Student: The target is a plasmid stabilization system protein from Flavobacteriales. The site spans its first strand and the helices that follow.

Target sequence: MRYNLVILDQAQEEINQAYKYYLEISFSVMKSFDDQLEKAYQSLETNPFFQFRYKRLRALPFKSFPYMIFFDINEEEKVVYIYSVFNTNQSPEKYPDR

Starting binder: VRIEGPLTPEQSRSDREVMELLRRSLARRRAEGDPDGEDQRHILRMLARIEARREARRELRRR

Modelled complex:
Amino acid sequence: MRYNLVILDQAQEEINQAYKYYLEISFSVMKSFDDQLEKAYQSLETNPFFQFRYKRLRALPFKSFPYMIFFDINEEEKVVYIYSVFNTNQSPEKYPDR
Amino acid sequence: VRIEGPLTPEQSRSDREVMELLRRSLARRRAEGDPDGEDQRHILRMLARIEARREARRELRRR
């Protein structure tokens, strides 16, 4: 494991809203979302150097859900700061600005 | 190796809401059957994650 993850307050709130939303649909869908979140975390812990950029942030999309993880890397500290788990059904104007 | 920082009061309420929904799901899985126990284990892991975050926040407030 090469990087520590810091999940910032906004990102955790967005994750909680996704859990609530998908739990109302079905447990199976919520479990799939959580599994993909876990896989995304593992990817960021081992190799966070994704090319997709939005302003000063990097982004990692979910495969089966309309969400994107916006994050930044502090290479000296070996930390990935997760700023947002963003619902891409929202307007592009609401994307994080970092 | 994941660090979840201090939560706002709004985030604390949100955590409680997710935990309540997860507990209802757990009860339903136990009542309806979960042949290999995988769904119950998944719910329990999620509840443990949320509780650990809430405990970390309580420790920070003591400082």
């Amino acid at each position: 494991m090469r990087y520590n993850l810091v999940i910032l307050d906004q990102a955790q709130e967005e994750i909680n809203q996704a859990y609530k939303y998908y739990l109302e649909i079905s447990f199976s869908v919520m479990k799939s979302f959580d599994d993909q979140l876990e896989k995304a975390y593992q990817s960021l812990e081992t190799n966070p150097f994704f090319q997709f950029r939005y302003k000063r942030l990097r982004a990692l999309p979910f495969k089966s859900f309309p969400y994107m993880i916006f994050f930044d890397i502090n290479e000296e500290e070996k930390v990935v700061y997760i700023y947002s788990v963003f619902n891409t059904n929202q307007s592009p104007e609401k994307y994080p600005d970092r | 190796v994941r660090i979840e920082g201090p939560l706002t009061p709004e985030q604390s309420r949100s955590d409680r809401e997710v935990m309540e929904l997860l507990r209802r799901s757990l009860a339903r899985r136990r009542a309806e059957g979960d042949p290999d126990g995988e769904d119950q284990r998944h719910i329990l892991r999620m509840l443990a994650r949320i509780e650990a975050r809430r405990e970390a926040r309580r420790e920070l407030r003591r400082r």

Tutor: All structures and outcomes here are computed, not measured, with each effect coming from a comparison of modelled interfaces. Each step makes substitutions in the template, the best binder so far.

Student: We begin with V1R, H42Y and R53D. In the binder's opening loop, V1 touches target N4 and L5. On its second helix, H42 meets target K31 and D34, and R53 meets Q12. What affinity change is expected?

Tutor: An increase, so this becomes the template. R1 lies against target L5, I7 and Y41 and forms a salt bridge with E38. Y42 keeps the histidine's partners and adds target F27, while D53 makes no lasting contact. Both larger side chains plausibly help, but their effects can't be separated.

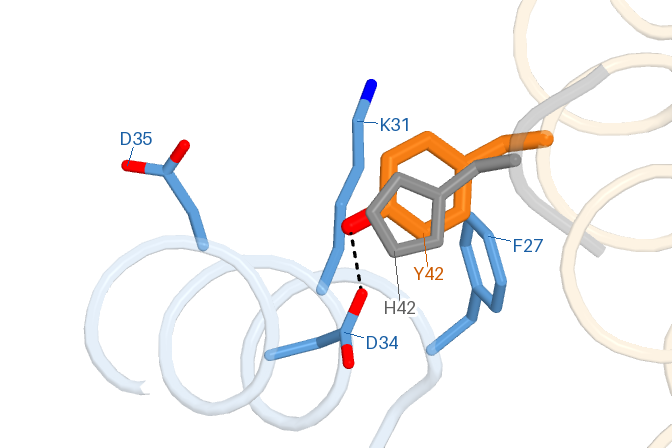
H42Y beside target F27, K31 and D34, with the old side chain gray, the new orange and target residues blue. Only one of the repeated predictions is pictured each time, with dashes for its possible hydrogen bonds; only those that persist from model to model count as bonds in the text.

Student: Next, R1M, I43L and L44E. R1 has those new contacts; on the second helix, I43 touches target F27 and L44 has no steady partner. Say whether predicted binding rises.

Tutor: It doesn't; it falls sharply. L43 still meets F27, and E44 stays clear. M1 keeps only a backbone hydrogen bond to target L5, so the lost packing and charge probably contribute.

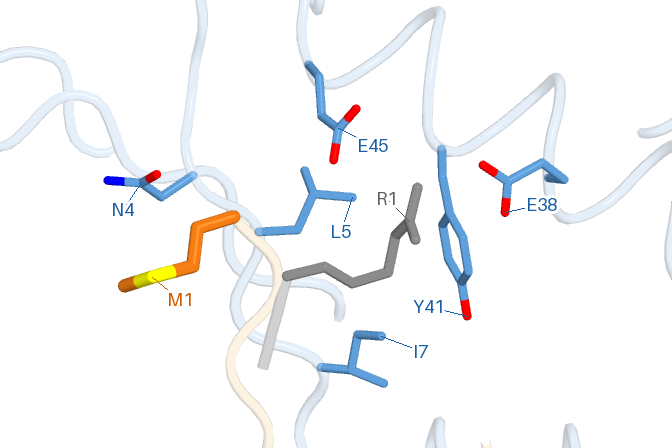
R1M near target L5, I7, E38 and Y41.

Student: Consider R2S, E4I and Y42E. Binder R2 and E4 pair backbone to backbone with the target strand at L5 and I7, and Y42 covers F27, K31 and D34. Tighter or looser in the model?

Tutor: Much looser. The loop slips along the strand toward target N4, and E42 retains only F27. An acid beside target D34 probably replaces the ring poorly.

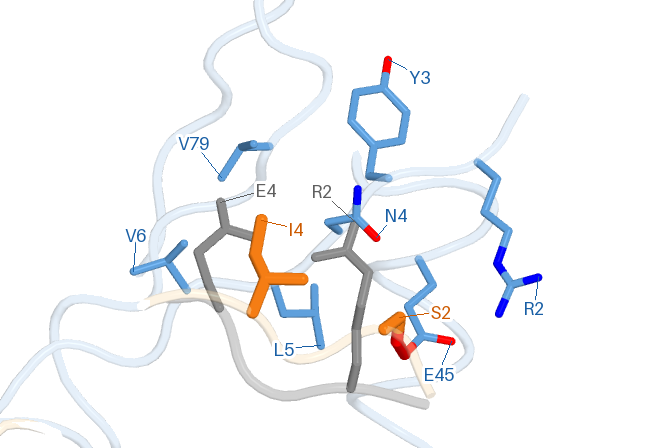
R2S and E4I near target N4, L5 and V6, with the old binder laid onto the new pose.

Student: Do R1M, R2I and L21E reduce predicted binding? R1 and R2 hold the target strand; L21, on the first helix, rests on target K20 and L23.

Tutor: Yes, greatly. M1 and I2 lose their hold, and E21 sits near target E24, where like charges presumably repel.

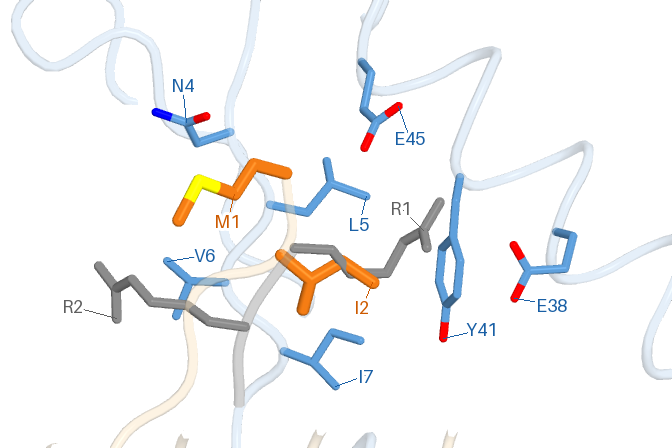
R1M and R2I near target L5, V6 and I7.

Student: What change is expected from R1M with I43A, which shortens the side chain on target F27?

Tutor: A decrease. A43 still touches F27 and M1 reaches target I7 and Y41, but neutral methionine cannot pair with E38, a likely cost.

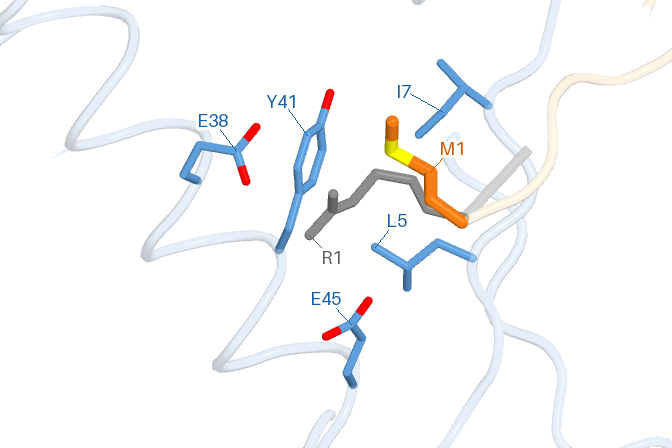
R1M near target I7, E38 and Y41.

Student: Take R2P, E17R and L21H. R2 bonds to the target strand, first-helix E17 pairs with target K20, and L21 lies on K20 and L23. Say whether predicted binding rises.

Tutor: It doesn't; it drops steeply, with no reliable placement of the binder. I can only suggest that proline lacks the backbone NH for strand pairing and that arginine repels K20.

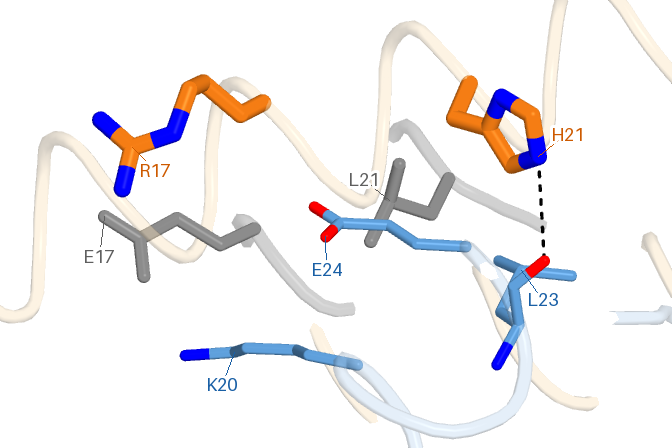
L21H and E17R near target K20, L23 and E24.

Student: Now E17D and R49E. E17 pairs with target K20; second-helix R49 hydrogen-bonds to target Y19 and forms salt bridges with D34 and E38. Tighter or looser in the model?

Tutor: Neither; it about matches the template, which stays. D17 preserves the salt bridge, while E49 loses its partners. R49 may matter less than its contacts suggest.

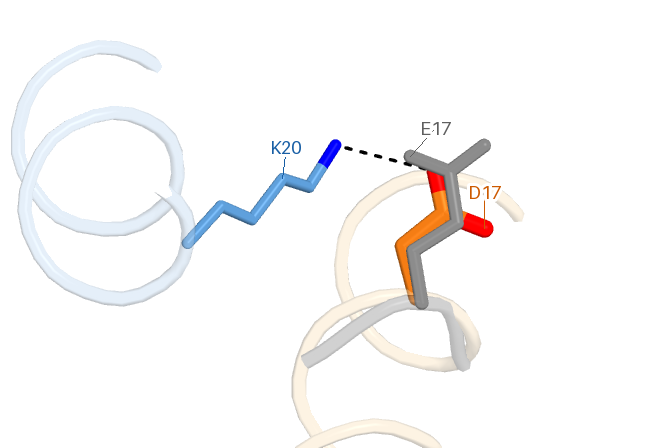
E17D beside target K20.

Student: Do D39Q and Y42L reduce predicted binding? On the second helix, both original residues touch target F27 and K31, D39 pairing with the lysine's charge.

Tutor: Yes, severely, and the binder's position becomes uncertain. Removing the acid and the ring together may undo that patch.

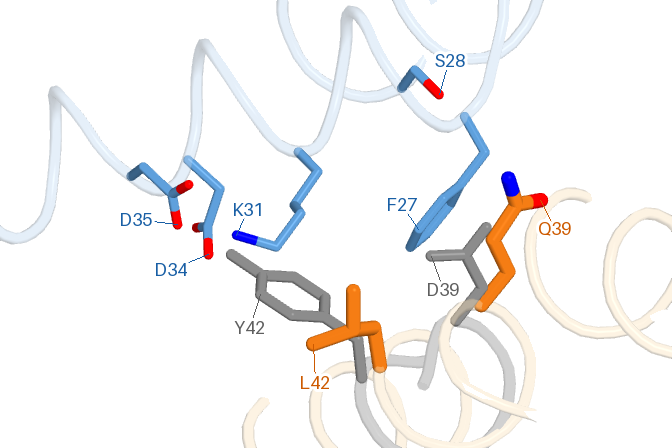
Y42L and D39Q near target F27, K31 and D34.

Student: What is expected of R1M with E4I? Besides its backbone bond to target I7, E4 touches V6 and L8.

Tutor: A decrease. M1 keeps just a backbone bond to target L5, and I4 only touches V6. Greasier side chains apparently don't make up for the lost contacts.

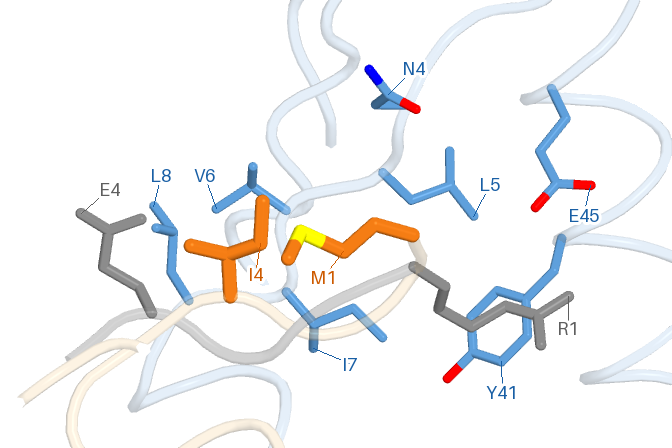
R1M and E4I along target L5, V6, I7 and L8.

Student: Say whether E4P and R49K raise predicted binding. E4 bonds to target I7, and R49 to Y19, D34 and E38.

Tutor: They don't; they lower it. P4 only grazes I7, and K49 hardly reaches E38. Since losing R49 was tolerated earlier, I suspect the proline, which disrupts strand pairing.

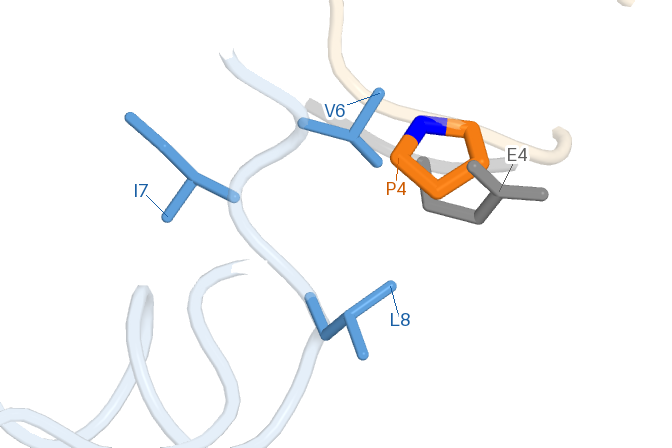
E4P beside target V6, I7 and L8.

Student: Then R1M, R2Q and E17K, changing two residues on the target strand and the partner of target K20. Tighter or looser in the model?

Tutor: Looser. M1 and Q2 merely brush the strand. K17 still touches K20, but like charges replace the salt bridge. Both sites probably suffer.

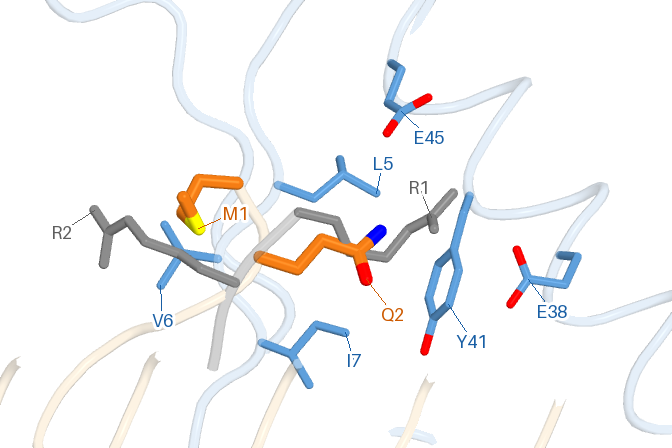
R1M and R2Q near target L5, V6 and I7.

Student: Do V18W and M46Q reduce predicted binding? First-helix V18 nestles against target N16, Y19 and K20, and second-helix M46 against Y19 and M30.

Tutor: Yes, greatly. W18 reaches target L23 and M30, but binder L21 and L22 lose L23, and Q46 only grazes D34. Tryptophan may crowd its neighbors, and polar glutamine probably suits this hydrophobic center poorly.

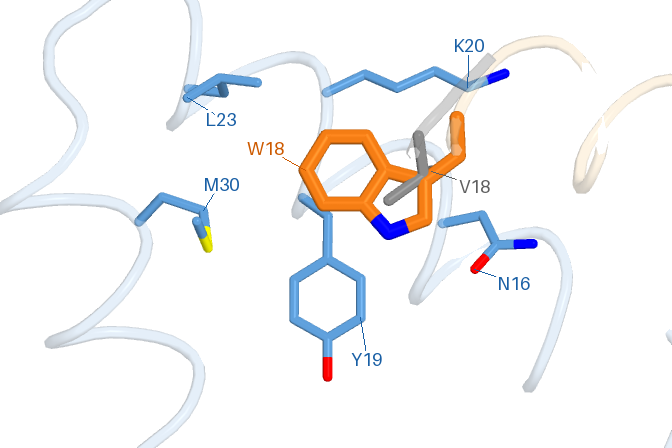
V18W among target N16, Y19, K20, L23 and M30.

Student: What change is expected from R1F, Q11Y and E17Y? R1 and E17 pair with target E38 and K20, while first-helix Q11 lightly touches the region around target Q12.

Tutor: A large decrease, without a trustworthy arrangement of the complex. The rings cannot make those salt bridges, though that explanation is tentative.

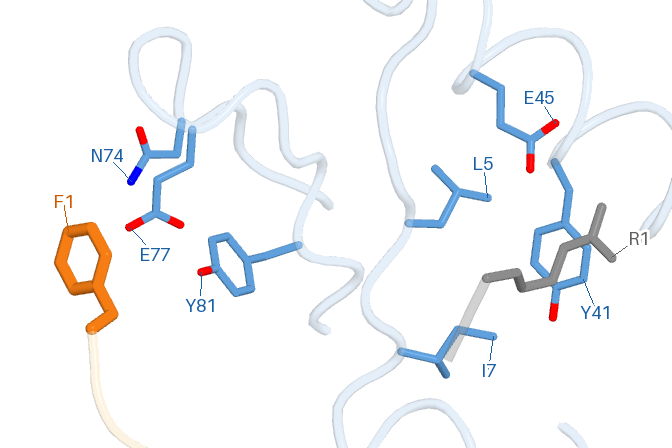
R1F near target L5, I7 and Y41, with the variant laid onto the earlier design's pose.

Student: Say whether R1H and I43M raise predicted binding. These replace the partners of target E38 and F27, respectively.

Tutor: They don't; they lower it. M43 stays on F27, but H1 only skims target N4 and L5. Histidine probably lacks arginine's reach and dependable charge.

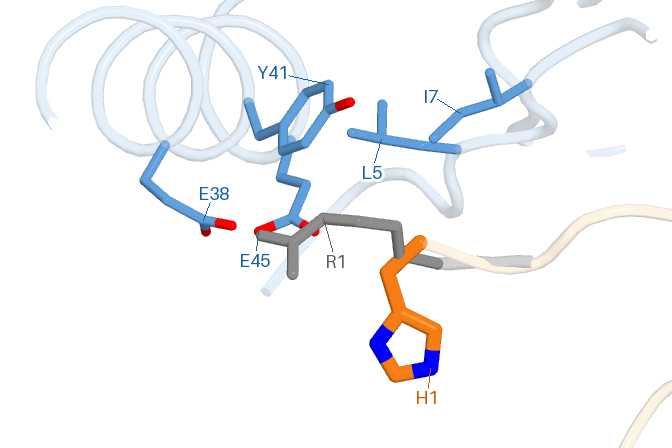
R1H near target L5, I7, E38 and Y41.

Student: Consider I3V, Y42W and R57G. Loop residue I3 touches target Q12, Y42 hydrogen-bonds to D34, and second-helix R57 pairs with D9. Tighter or looser in the model?

Tutor: Looser. V3 adds target I7 and W42 adds M30, but the D34 hydrogen bond and D9 salt bridge disappear. Extra packing seems not to repay them, and glycine may weaken the helix.

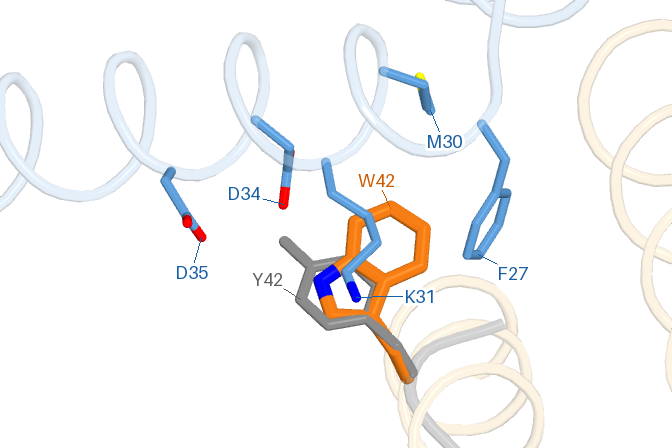
Y42W among target F27, M30, K31 and D34.

Student: Do R16L and S25A reduce predicted binding? On the first helix, R16 has no steady target partner and S25 just brushes target F27.

Tutor: No, they increase it, and this becomes the template. Their own contacts are unchanged, so they don't explain the gain, though binder S14 adds a hydrogen bond to target K20. Perhaps the helix is steadier, since alanine favors helices more than serine does.

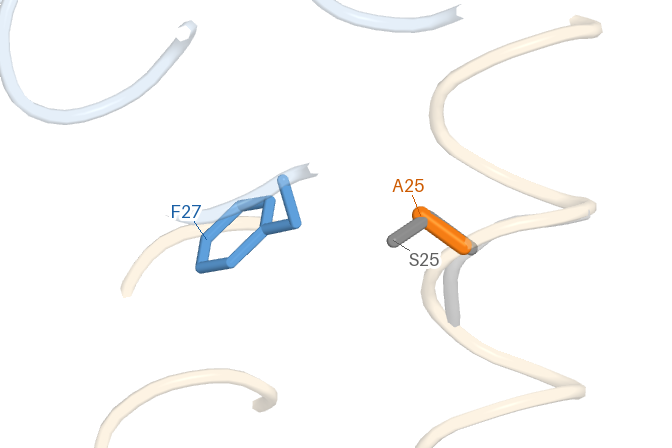
S25A beside target F27.

Student: What is expected of L21A and I43S? L21 rests on target K20 and L23, and I43 on F27.

Tutor: A large decrease. A21 retains only L23, and S43 still meets F27. New contacts form near target L23 and E24, but smaller side chains probably cover this hydrophobic surface less well.

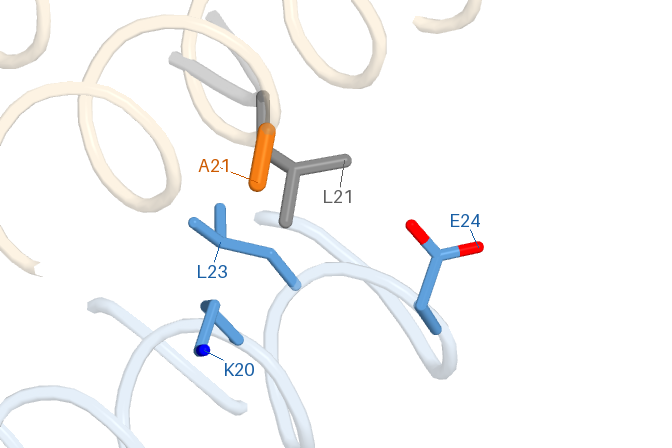
L21A near target K20, L23 and E24.

Student: Which design is best overall?

Tutor: The one carrying V1R, H42Y, R53D, R16L and S25A. It is predicted to bind far better than the start, with a confidently modelled interface.

Final binder: RRIEGPLTPEQSRSDLEVMELLRRALARRRAEGDPDGEDQRYILRMLARIEADREARRELRRR

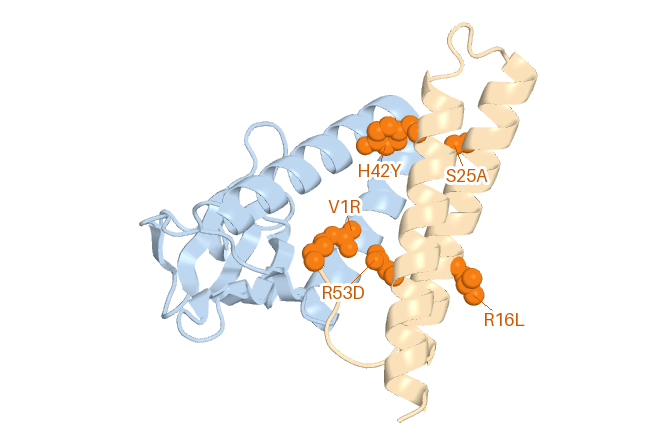
The final complex, with the target pale blue, the binder pale orange and side chains that differ from the start as orange spheres.

Student: So what does this target want?

Tutor: Substitutions came in groups, so each preference is an inference. The predictions favor arginine at binder position 1, reaching target Y41 and E38, with positions 2 and 4 pairing along the target strand. They favor hydrophobic V18, L21, L22, I43 and M46 over target Y19, L23, F27 and M30, and tyrosine at 42, which both packs and hydrogen-bonds to target D34. Acids at 17 and 39 suit target K20 and K31, while position 49 looks more forgiving. They disfavor proline in the opening loop, great bulk at 18, small or polar replacements in the hydrophobic center, and like charges facing target K20 or E24.